# Fitting a minibinder to a response regulator receiver protein

How does a small helical protein grip a surface that is oily in the middle and charged around the edges? Nonpolar side chains need a close fit to exclude water, while charged ones need partners that make up for the water they lose. This is the problem posed by a site on a response regulator receiver protein from Methanoregula.

Target sequence: MIPILYVDDDPGLLEICTLFFERTGEIEIDTASSVYEANKKMSSHSYECIIADYQMPGMNGIQFLQELRSRGNMTPFILFTSYNDDDSIKEAAYRRGAFSVVGKNSAEKNTIRTLIRTVYWAVLYDKDSKRSECLDPDTHQVRQEDNYERNRKDIDREPVRSEI

Starting binder, 71 residues: SERAVEGQLALLRRLTGGARAPKAERVFRVVLALMQKRQRGTITPEEQGYLELLREYFPMEYRFARIAANN

Every structure and every verdict on binding here comes from prediction, not measurement.

The target presents Leu13, Ile16, Leu19, Phe20 and Ile112, bordered by acidic Glu15 and Glu22, basic Arg23 and Arg113, and a loop from Lys104 to Lys109. The binder meets it mainly with its second and third helices. Each step mutates the running best, initially the starting binder. Mutated residues always belong to the binder, and the residues they contact belong to the target.

## Step 1: Arg26→His + Leu53→Gly

Arg26, in helix 2, forms salt bridges with Glu15 and Glu22 and rests against Leu19. Leu53, in helix 3, contacts Phe20 and Ile112. Predicted target engagement falls far below the running best, so the pair is discarded. No reliable complex emerges. Histidine is short and mostly neutral, while glycine removes packing and destabilizes helices, so either could be responsible.

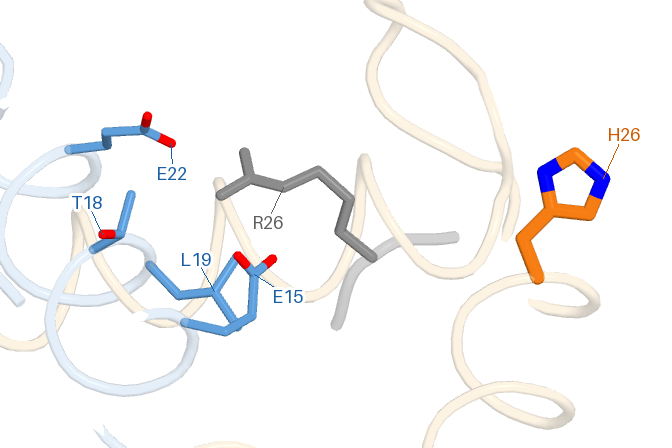
Arg26→His laid onto the earlier pose near Glu15, Leu19 and Glu22, with the old side chain gray, the new one orange and target residues blue. These views use one predicted model apiece and draw its polar contacts as dashes; some don't hold up in repeat predictions, and the text doesn't count them.

## Step 2: Arg26→Lys + Phe58→Ile

Arg26 bridges the two glutamates, and Phe58, in the loop after helix 3, lies against Phe20 and Arg23. The pair appears in the model to impair binding severely and is dropped. The binder's placement becomes uncertain. Lysine keeps the charge but may not span both acids, and isoleucine lacks a flat aromatic face.

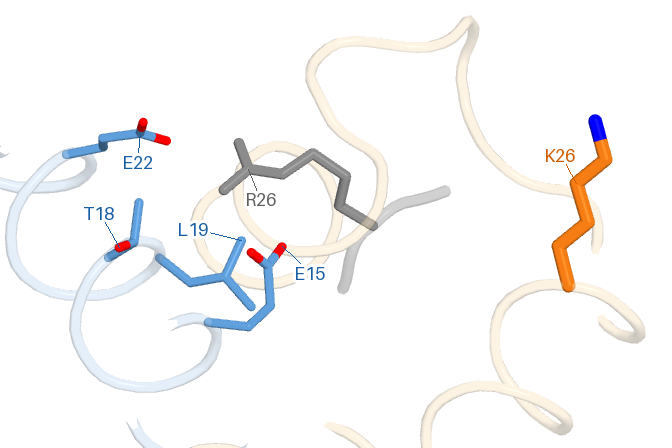
Arg26→Lys laid onto the earlier pose near Glu15, Leu19 and Glu22.

## Step 3: Glu46→Lys + Leu54→Ala

In helix 3, Glu46 leans on Asn105 and Leu54 on Phe20. The variant's predicted binding greatly underperforms the running best, which stays. There is no dependable pose to inspect. Alanine may uncover Phe20, or the new positive charge may sit poorly near the target's Lys104.

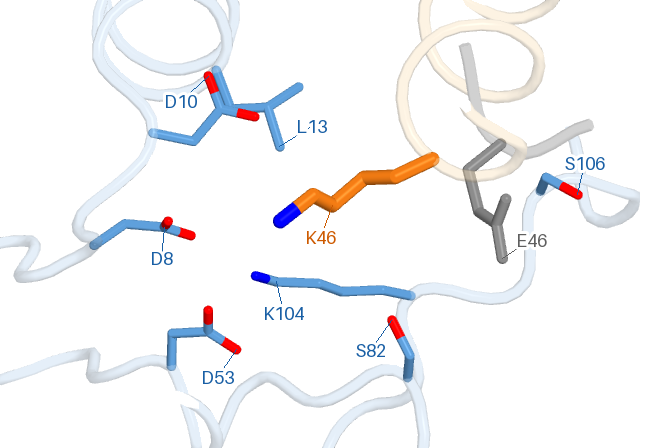
Glu46→Lys with the target's Asp10, Lys104 and Ser106.

## Step 4: Pro45→Val + Glu46→Phe + Phe58→Tyr

Pro45 grazes Ser106, Glu46 contacts Asn105, and Phe58 meets Phe20 and Arg23. Computed engagement is reduced, and the set is rejected.

Val45 makes a backbone hydrogen bond to Ser106, and Phe46 spreads over Ser82 and Lys104 through Ser106. However, Tyr58 loses Arg23, the binder's Val30 loses Leu19, and its Glu47 approaches the like-charged Asp10 of the target. Gains at the loop may come at the expense of the fit elsewhere.

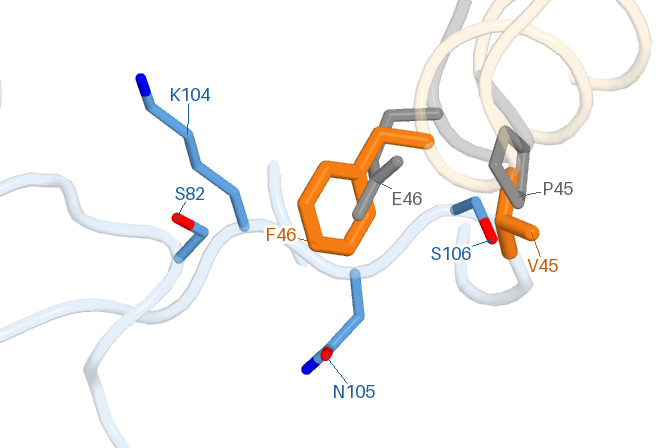
Glu46→Phe and Pro45→Val with Ser82, Lys104, Asn105 and Ser106.

## Step 5: Val30→Ile + Leu34→Asp + Leu53→Asn

In helix 2, Val30 contacts Ile16 and Leu19, and Leu34 brushes Ile16. Leu53 covers Phe20 and Ile112. Together the mutations are predicted to weaken binding sharply, and none is kept. The model settles on no clear arrangement. Placing two polar groups against the oily patch is a plausible cause.

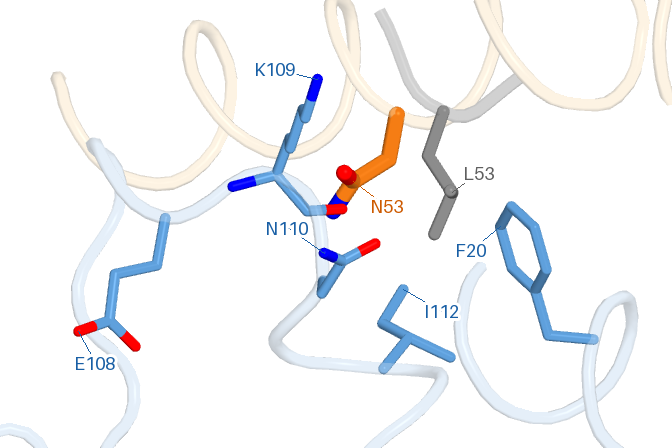
Leu53→Asn with the target's Phe20, Asn110 and Ile112.

## Step 6: Val30→Lys + Glu46→Arg + Tyr50→Gly

Val30 sits on Ile16 and Leu19, Glu46 on Asn105, and Tyr50, in helix 3, spans Leu13, Ile16 and Ile112. Modeled binding trails the running best by a wide margin, so the variant is set aside. No credible pose remains. Removing the ring probably leaves a cavity, and lysine brings charge to a nonpolar surface.

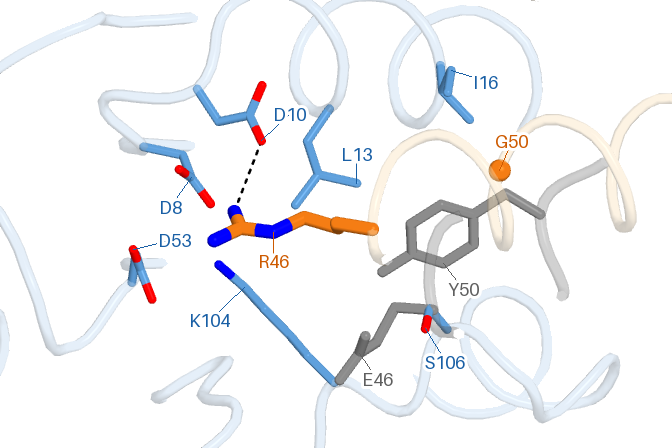
Glu46→Arg and Tyr50→Gly with Asp10, Leu13, Ile16 and Lys104.

## Step 7: Pro45→Thr + Glu46→Tyr + Glu56→Gln

Pro45 skims Ser106 and Glu46 touches Asn105, while Glu56, in helix 3, has no steady partner. The predicted effect is lower engagement, and the running best stands.

Tyr46 reaches Leu13 and Lys104, but Thr45 and Gln56 make no lasting contact. The binder's Tyr57 gains a hydrogen bond to the backbone of Ile164. As in step 4, an aromatic at 46 coincides with Glu47 nearing the target's Asp10, a possible source of repulsion.

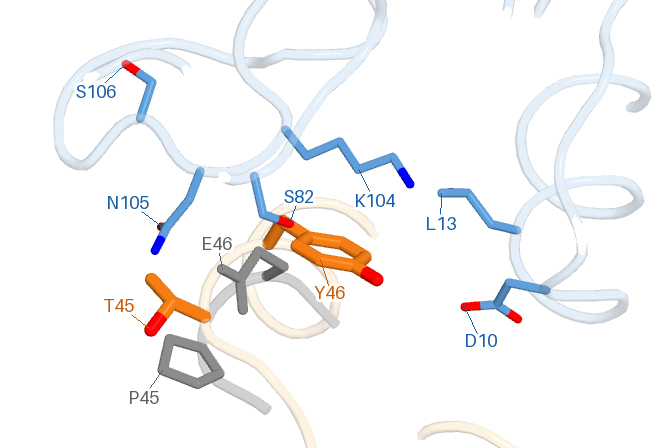
Glu46→Tyr and Pro45→Thr with Asp10, Leu13, Lys104 and Ser106.

## Step 8: Pro45→Leu + Glu56→Asp + Phe58→Ile

Pro45 lightly touches Ser106, Glu56 is unpartnered, and Phe58 contacts Phe20 and Arg23. This combination appears to damage modeled binding badly and is discarded. The complex cannot be placed with confidence. Ile58 recurs from step 2, which casts suspicion on losing the ring without isolating it.

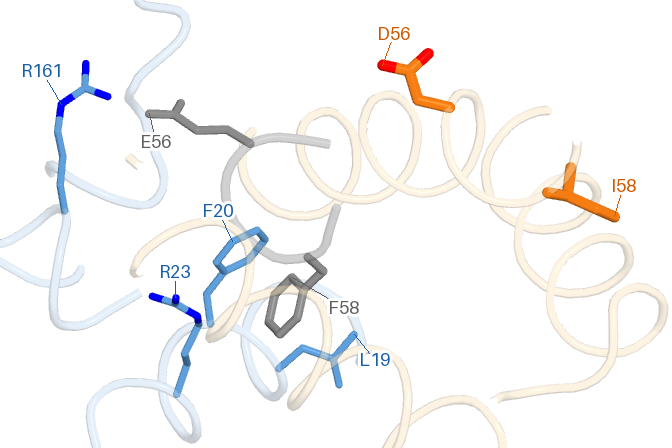
Phe58→Ile and Glu56→Asp laid onto the earlier pose near Leu19, Phe20 and Arg23.

## Step 9: Leu53→Ala

Leu53 touches both Phe20 and Ile112. The variant's predicted binding underperforms the running best, so leucine stays. Ala53 still reaches Phe20 but loses Ile112. In this sequence, apparently, nothing compensates for the missing packing.

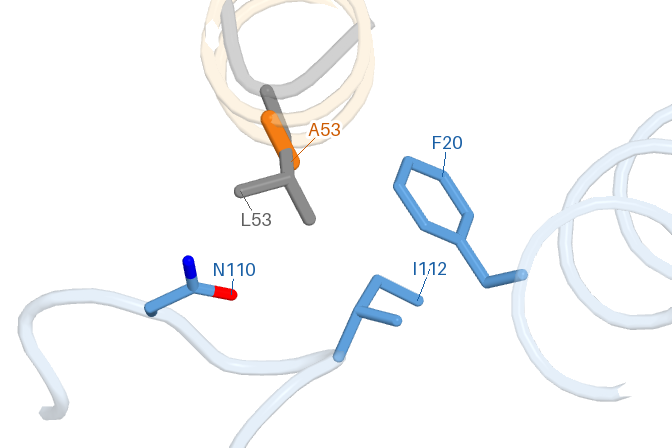
Leu53→Ala with Phe20, Asn110 and Ile112.

## Step 10: Leu34→Phe + Leu53→Val

Leu34 sits at the edge of Ile16, and Leu53 against Phe20 and Ile112. Computed engagement drops steeply, and both leucines remain. No trustworthy pose results. Phenylalanine may crowd the interface, while valine, branched close to the backbone, suits a helix less well than leucine.

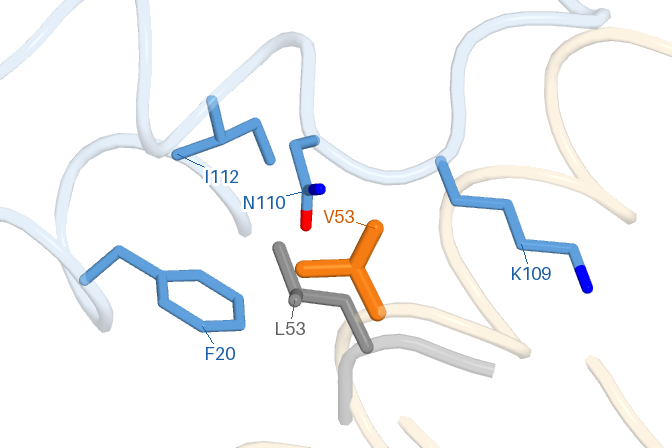
Leu53→Val with Phe20, Lys109 and Ile112.

## Step 11: Lys23→Tyr + Val30→Ala + Glu46→Gln

The binder's Lys23, in helix 2, only grazes Leu19, Glu22 and the target's Arg23. Val30 contacts Ile16 and Leu19, and Glu46 contacts Asn105. The trio is predicted to enhance binding and becomes the running best.

Tyr23 lies against Leu19 and hydrogen-bonds to its backbone. Ala30 retains only light contact with Ile16 and Leu19, and Gln46 brushes Lys104 through Ser106. The tyrosine is an appealing explanation, since it also removes a positive charge near the target's Arg23, but the three contributions cannot be separated.

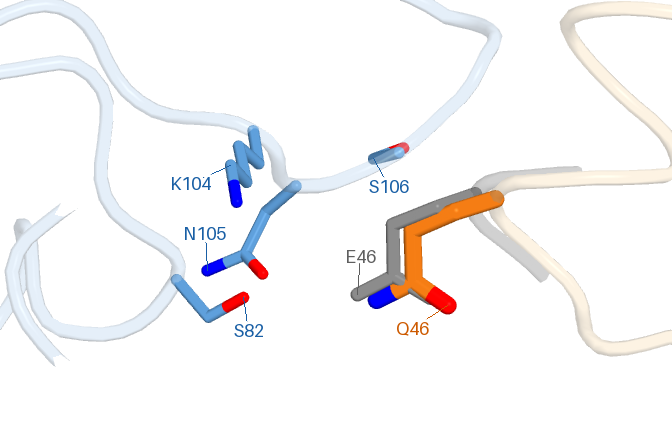
Glu46→Gln with Ser82, Lys104, Asn105 and Ser106.

## Step 12: Arg26→Ala + Leu54→Met + Phe58→Leu

Arg26 still pairs with Glu15 and Glu22, Leu54 contacts Phe20, and Phe58 meets Phe20 and Arg23. Modeled binding falls well short of the running best, which is retained. The pose is unresolved. Alanine cannot form either salt bridge, and reshaping two partners of Phe20 may add to the loss.

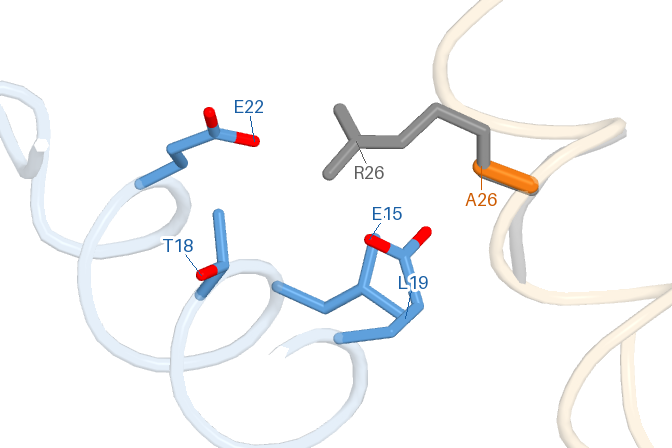
Arg26→Ala laid onto the earlier pose near Glu15, Leu19 and Glu22.

## Step 13: Arg26→Glu + Tyr50→Leu

Arg26 serves the acidic edge, and Tyr50 covers Leu13, Ile16 and Ile112. Predicted engagement is greatly reduced, and the pair is rejected. No convincing complex forms. Glutamate would face two like charges, and leucine probably covers less of the patch than tyrosine.

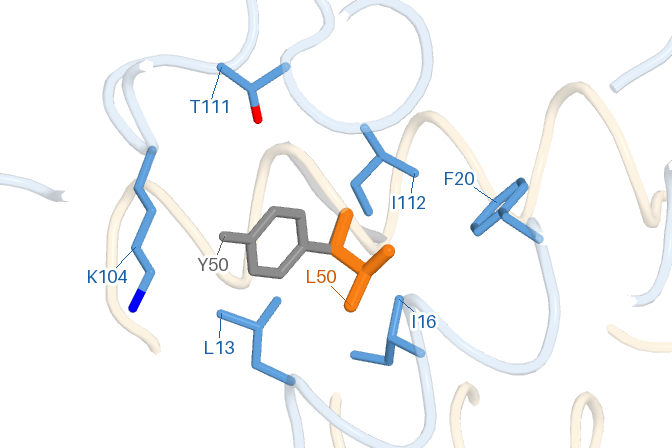
Tyr50→Leu laid onto the earlier pose near Leu13, Ile16 and Ile112.

## Step 14: Leu34→Phe + Leu53→Phe

In the running best, Leu34 now rests on Ile16, and Leu53 touches Phe20, Asn110 and Ile112. The two rings appear to impair computed binding heavily, so neither is kept. The binder finds no well-defined position, perhaps through crowding. Phe34 is shared with step 10, so position 53 cannot be blamed alone.

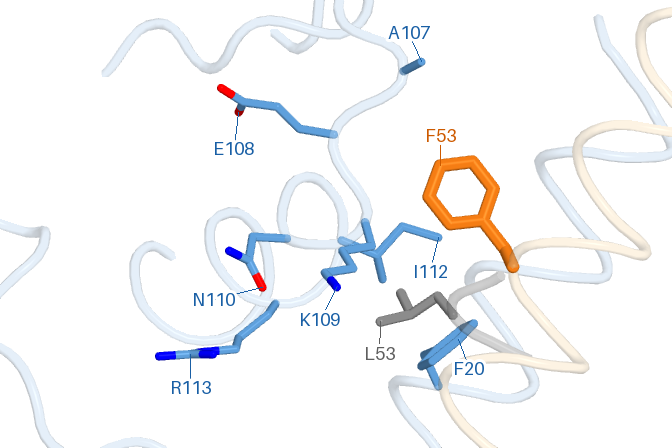
Leu53→Phe with Phe20, Asn110, Ile112 and Arg113.

## Step 15: Glu56→Asp + Tyr57→Phe

Glu56 now forms a salt bridge with Arg113. Its helix 3 neighbor Tyr57 hydrogen-bonds to Arg113 and packs against it, Phe20, Arg23 and Ile164. Predicted binding lags far behind the running best, and the variant is dropped.

The shorter Asp56 has no steady partner. Phe57 keeps most of the packing but loses the hydrogen bond and Ile164. Two conservative mutations thus remove both polar links to Arg113, which likely explains the decline.

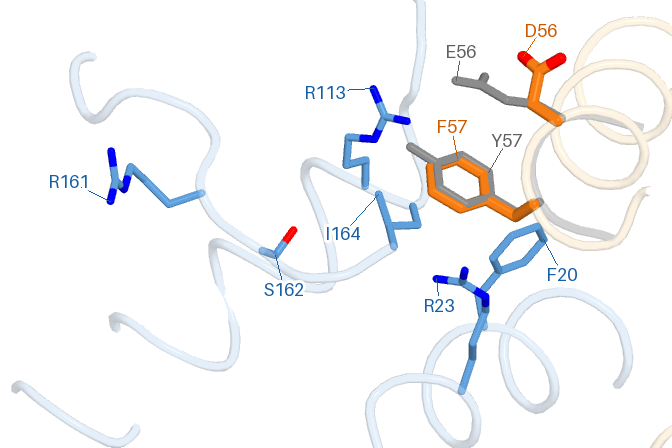
Tyr57→Phe and Glu56→Asp with Phe20, Arg23, Arg113 and Ile164.

## Step 16: Met60→Arg

Met60, in helix 4, has no steady contact with the target. Predicted engagement improves, and Arg60 joins the running best. The arginine makes no steady contact either, so the interface contacts do not explain the gain.

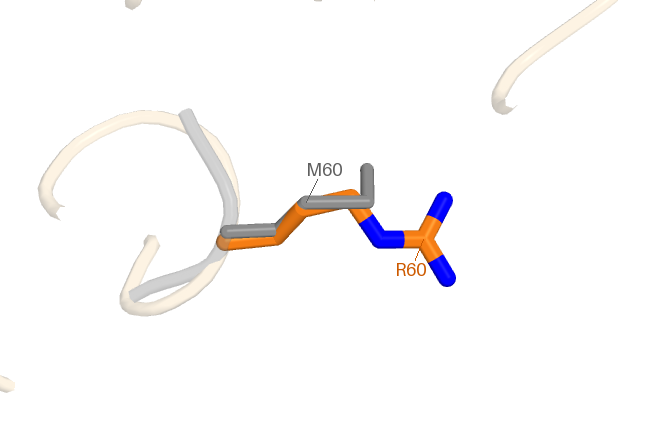
Met60→Arg, with no target residue close enough to draw.

## Step 17: Tyr57→Asp

Tyr57 lies against Phe20, Arg23 and Arg113, hydrogen-bonding to the last. The mutation appears to leave modeled binding about unchanged, and the running best keeps tyrosine.

Asp57 still contacts Phe20 and Arg23, adds a backbone hydrogen bond with Arg23, and forms a salt bridge with Arg113. The binder's Leu53 gains contact with Arg113, and its Glu56 pairs with Lys109. The new polar links seem to balance the lost ring.

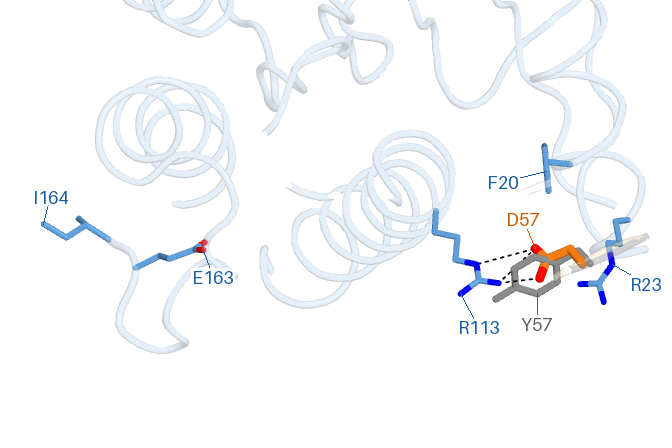
Tyr57→Asp with Phe20, Arg23 and Arg113.

## Step 18: Leu53→Ala + Tyr57→Asp

Leu53 contacts Phe20 and Ile112, while Tyr57 touches Phe20 and Arg23 and hydrogen-bonds to Arg113. The variant's predicted binding outperforms the running best, and both mutations carry forward.

Ala53 keeps only Phe20. Asp57 repeats its contacts from step 17, and Glu56 again pairs with Lys109. This time the binder's Glu52 and Glu56 also pack against Lys109. The smaller side chain at 53 may let helix 3 settle toward this basic edge. Alanine was unfavorable in step 9, in an earlier sequence, and aspartate alone was neutral, so their value evidently depends on context.

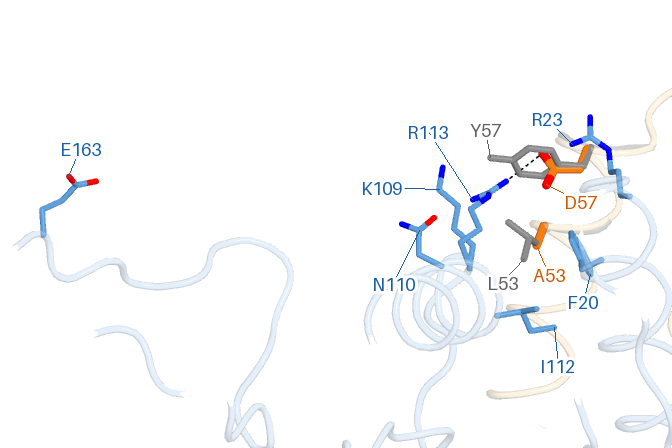
Tyr57→Asp and Leu53→Ala with Phe20, Arg23, Lys109 and Arg113.

## Step 19: Arg26→His

Arg26 continues to bridge Glu15 and Glu22 while resting on Leu19. Predicted engagement falls drastically, so arginine stays. No reliable pose survives, and this time the mutation acts alone. Histidine probably lacks the reach and steady charge to hold both glutamates.

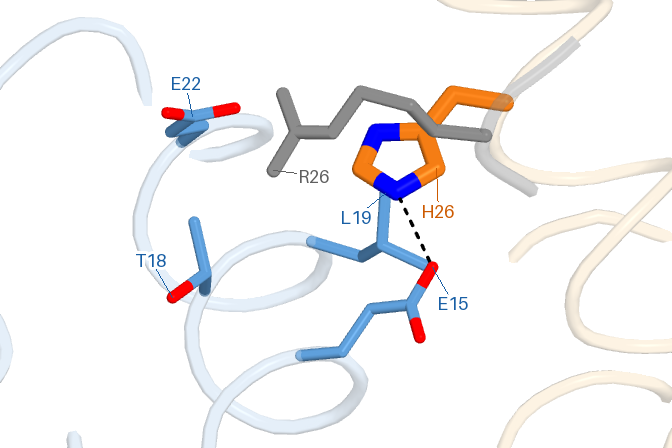
Arg26→His with Glu15, Thr18, Leu19 and Glu22.

## The resulting design

The overall best is the step 18 design, carrying Lys23→Tyr + Val30→Ala + Glu46→Gln + Leu53→Ala + Tyr57→Asp + Met60→Arg. Its predicted binding is far better than the starting binder's, and its interface is modeled with confidence.

Final sequence: SERAVEGQLALLRRLTGGARAPYAERVFRAVLALMQKRQRGTITPQEQGYLEALREDFPREYRFARIAANN

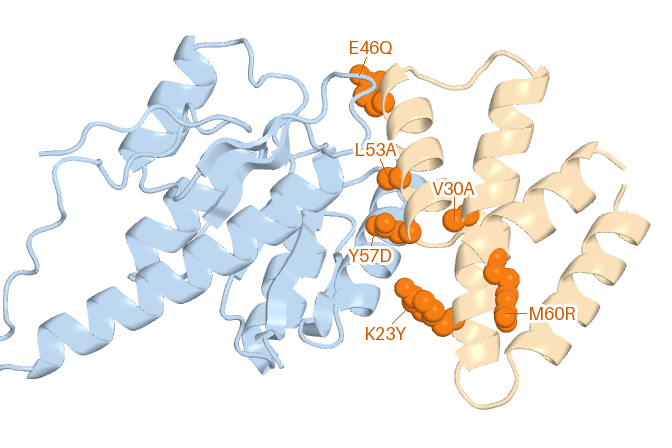
The final complex, with the target pale blue, the binder pale orange and the side chains that differ from the start as orange spheres.

## What this target wants from a binder

At the acidic edge, the predictions favor arginine at binder position 26, reaching both Glu15 and Glu22. Every variant lacking it fares far worse, though only histidine is tested alone.

Over the oily center, they favor Tyr23 and Val27 on Leu19, Leu34 on Ile16, Tyr50 across Leu13, Ile16 and Ile112, and Leu54 and Phe58 on Phe20. This support comes from contacts and combined mutations, so each residue's share is uncertain.

At the basic edge, they favor acidic side chains: Glu56 pairing with Lys109 and Arg113, Asp57 pairing with Arg113, and Glu52 lying against Lys109. Alanine at 53 is favored alongside Asp57. Small Ala30 and neutral Gln46 are accommodated, and Arg60 helps for reasons the contacts leave open.

The predictions disfavor variants that put charge or glycine against the nonpolar patch, add bulk at 34, place aromatic or basic residues at 46, or strip Arg113 of its polar partners.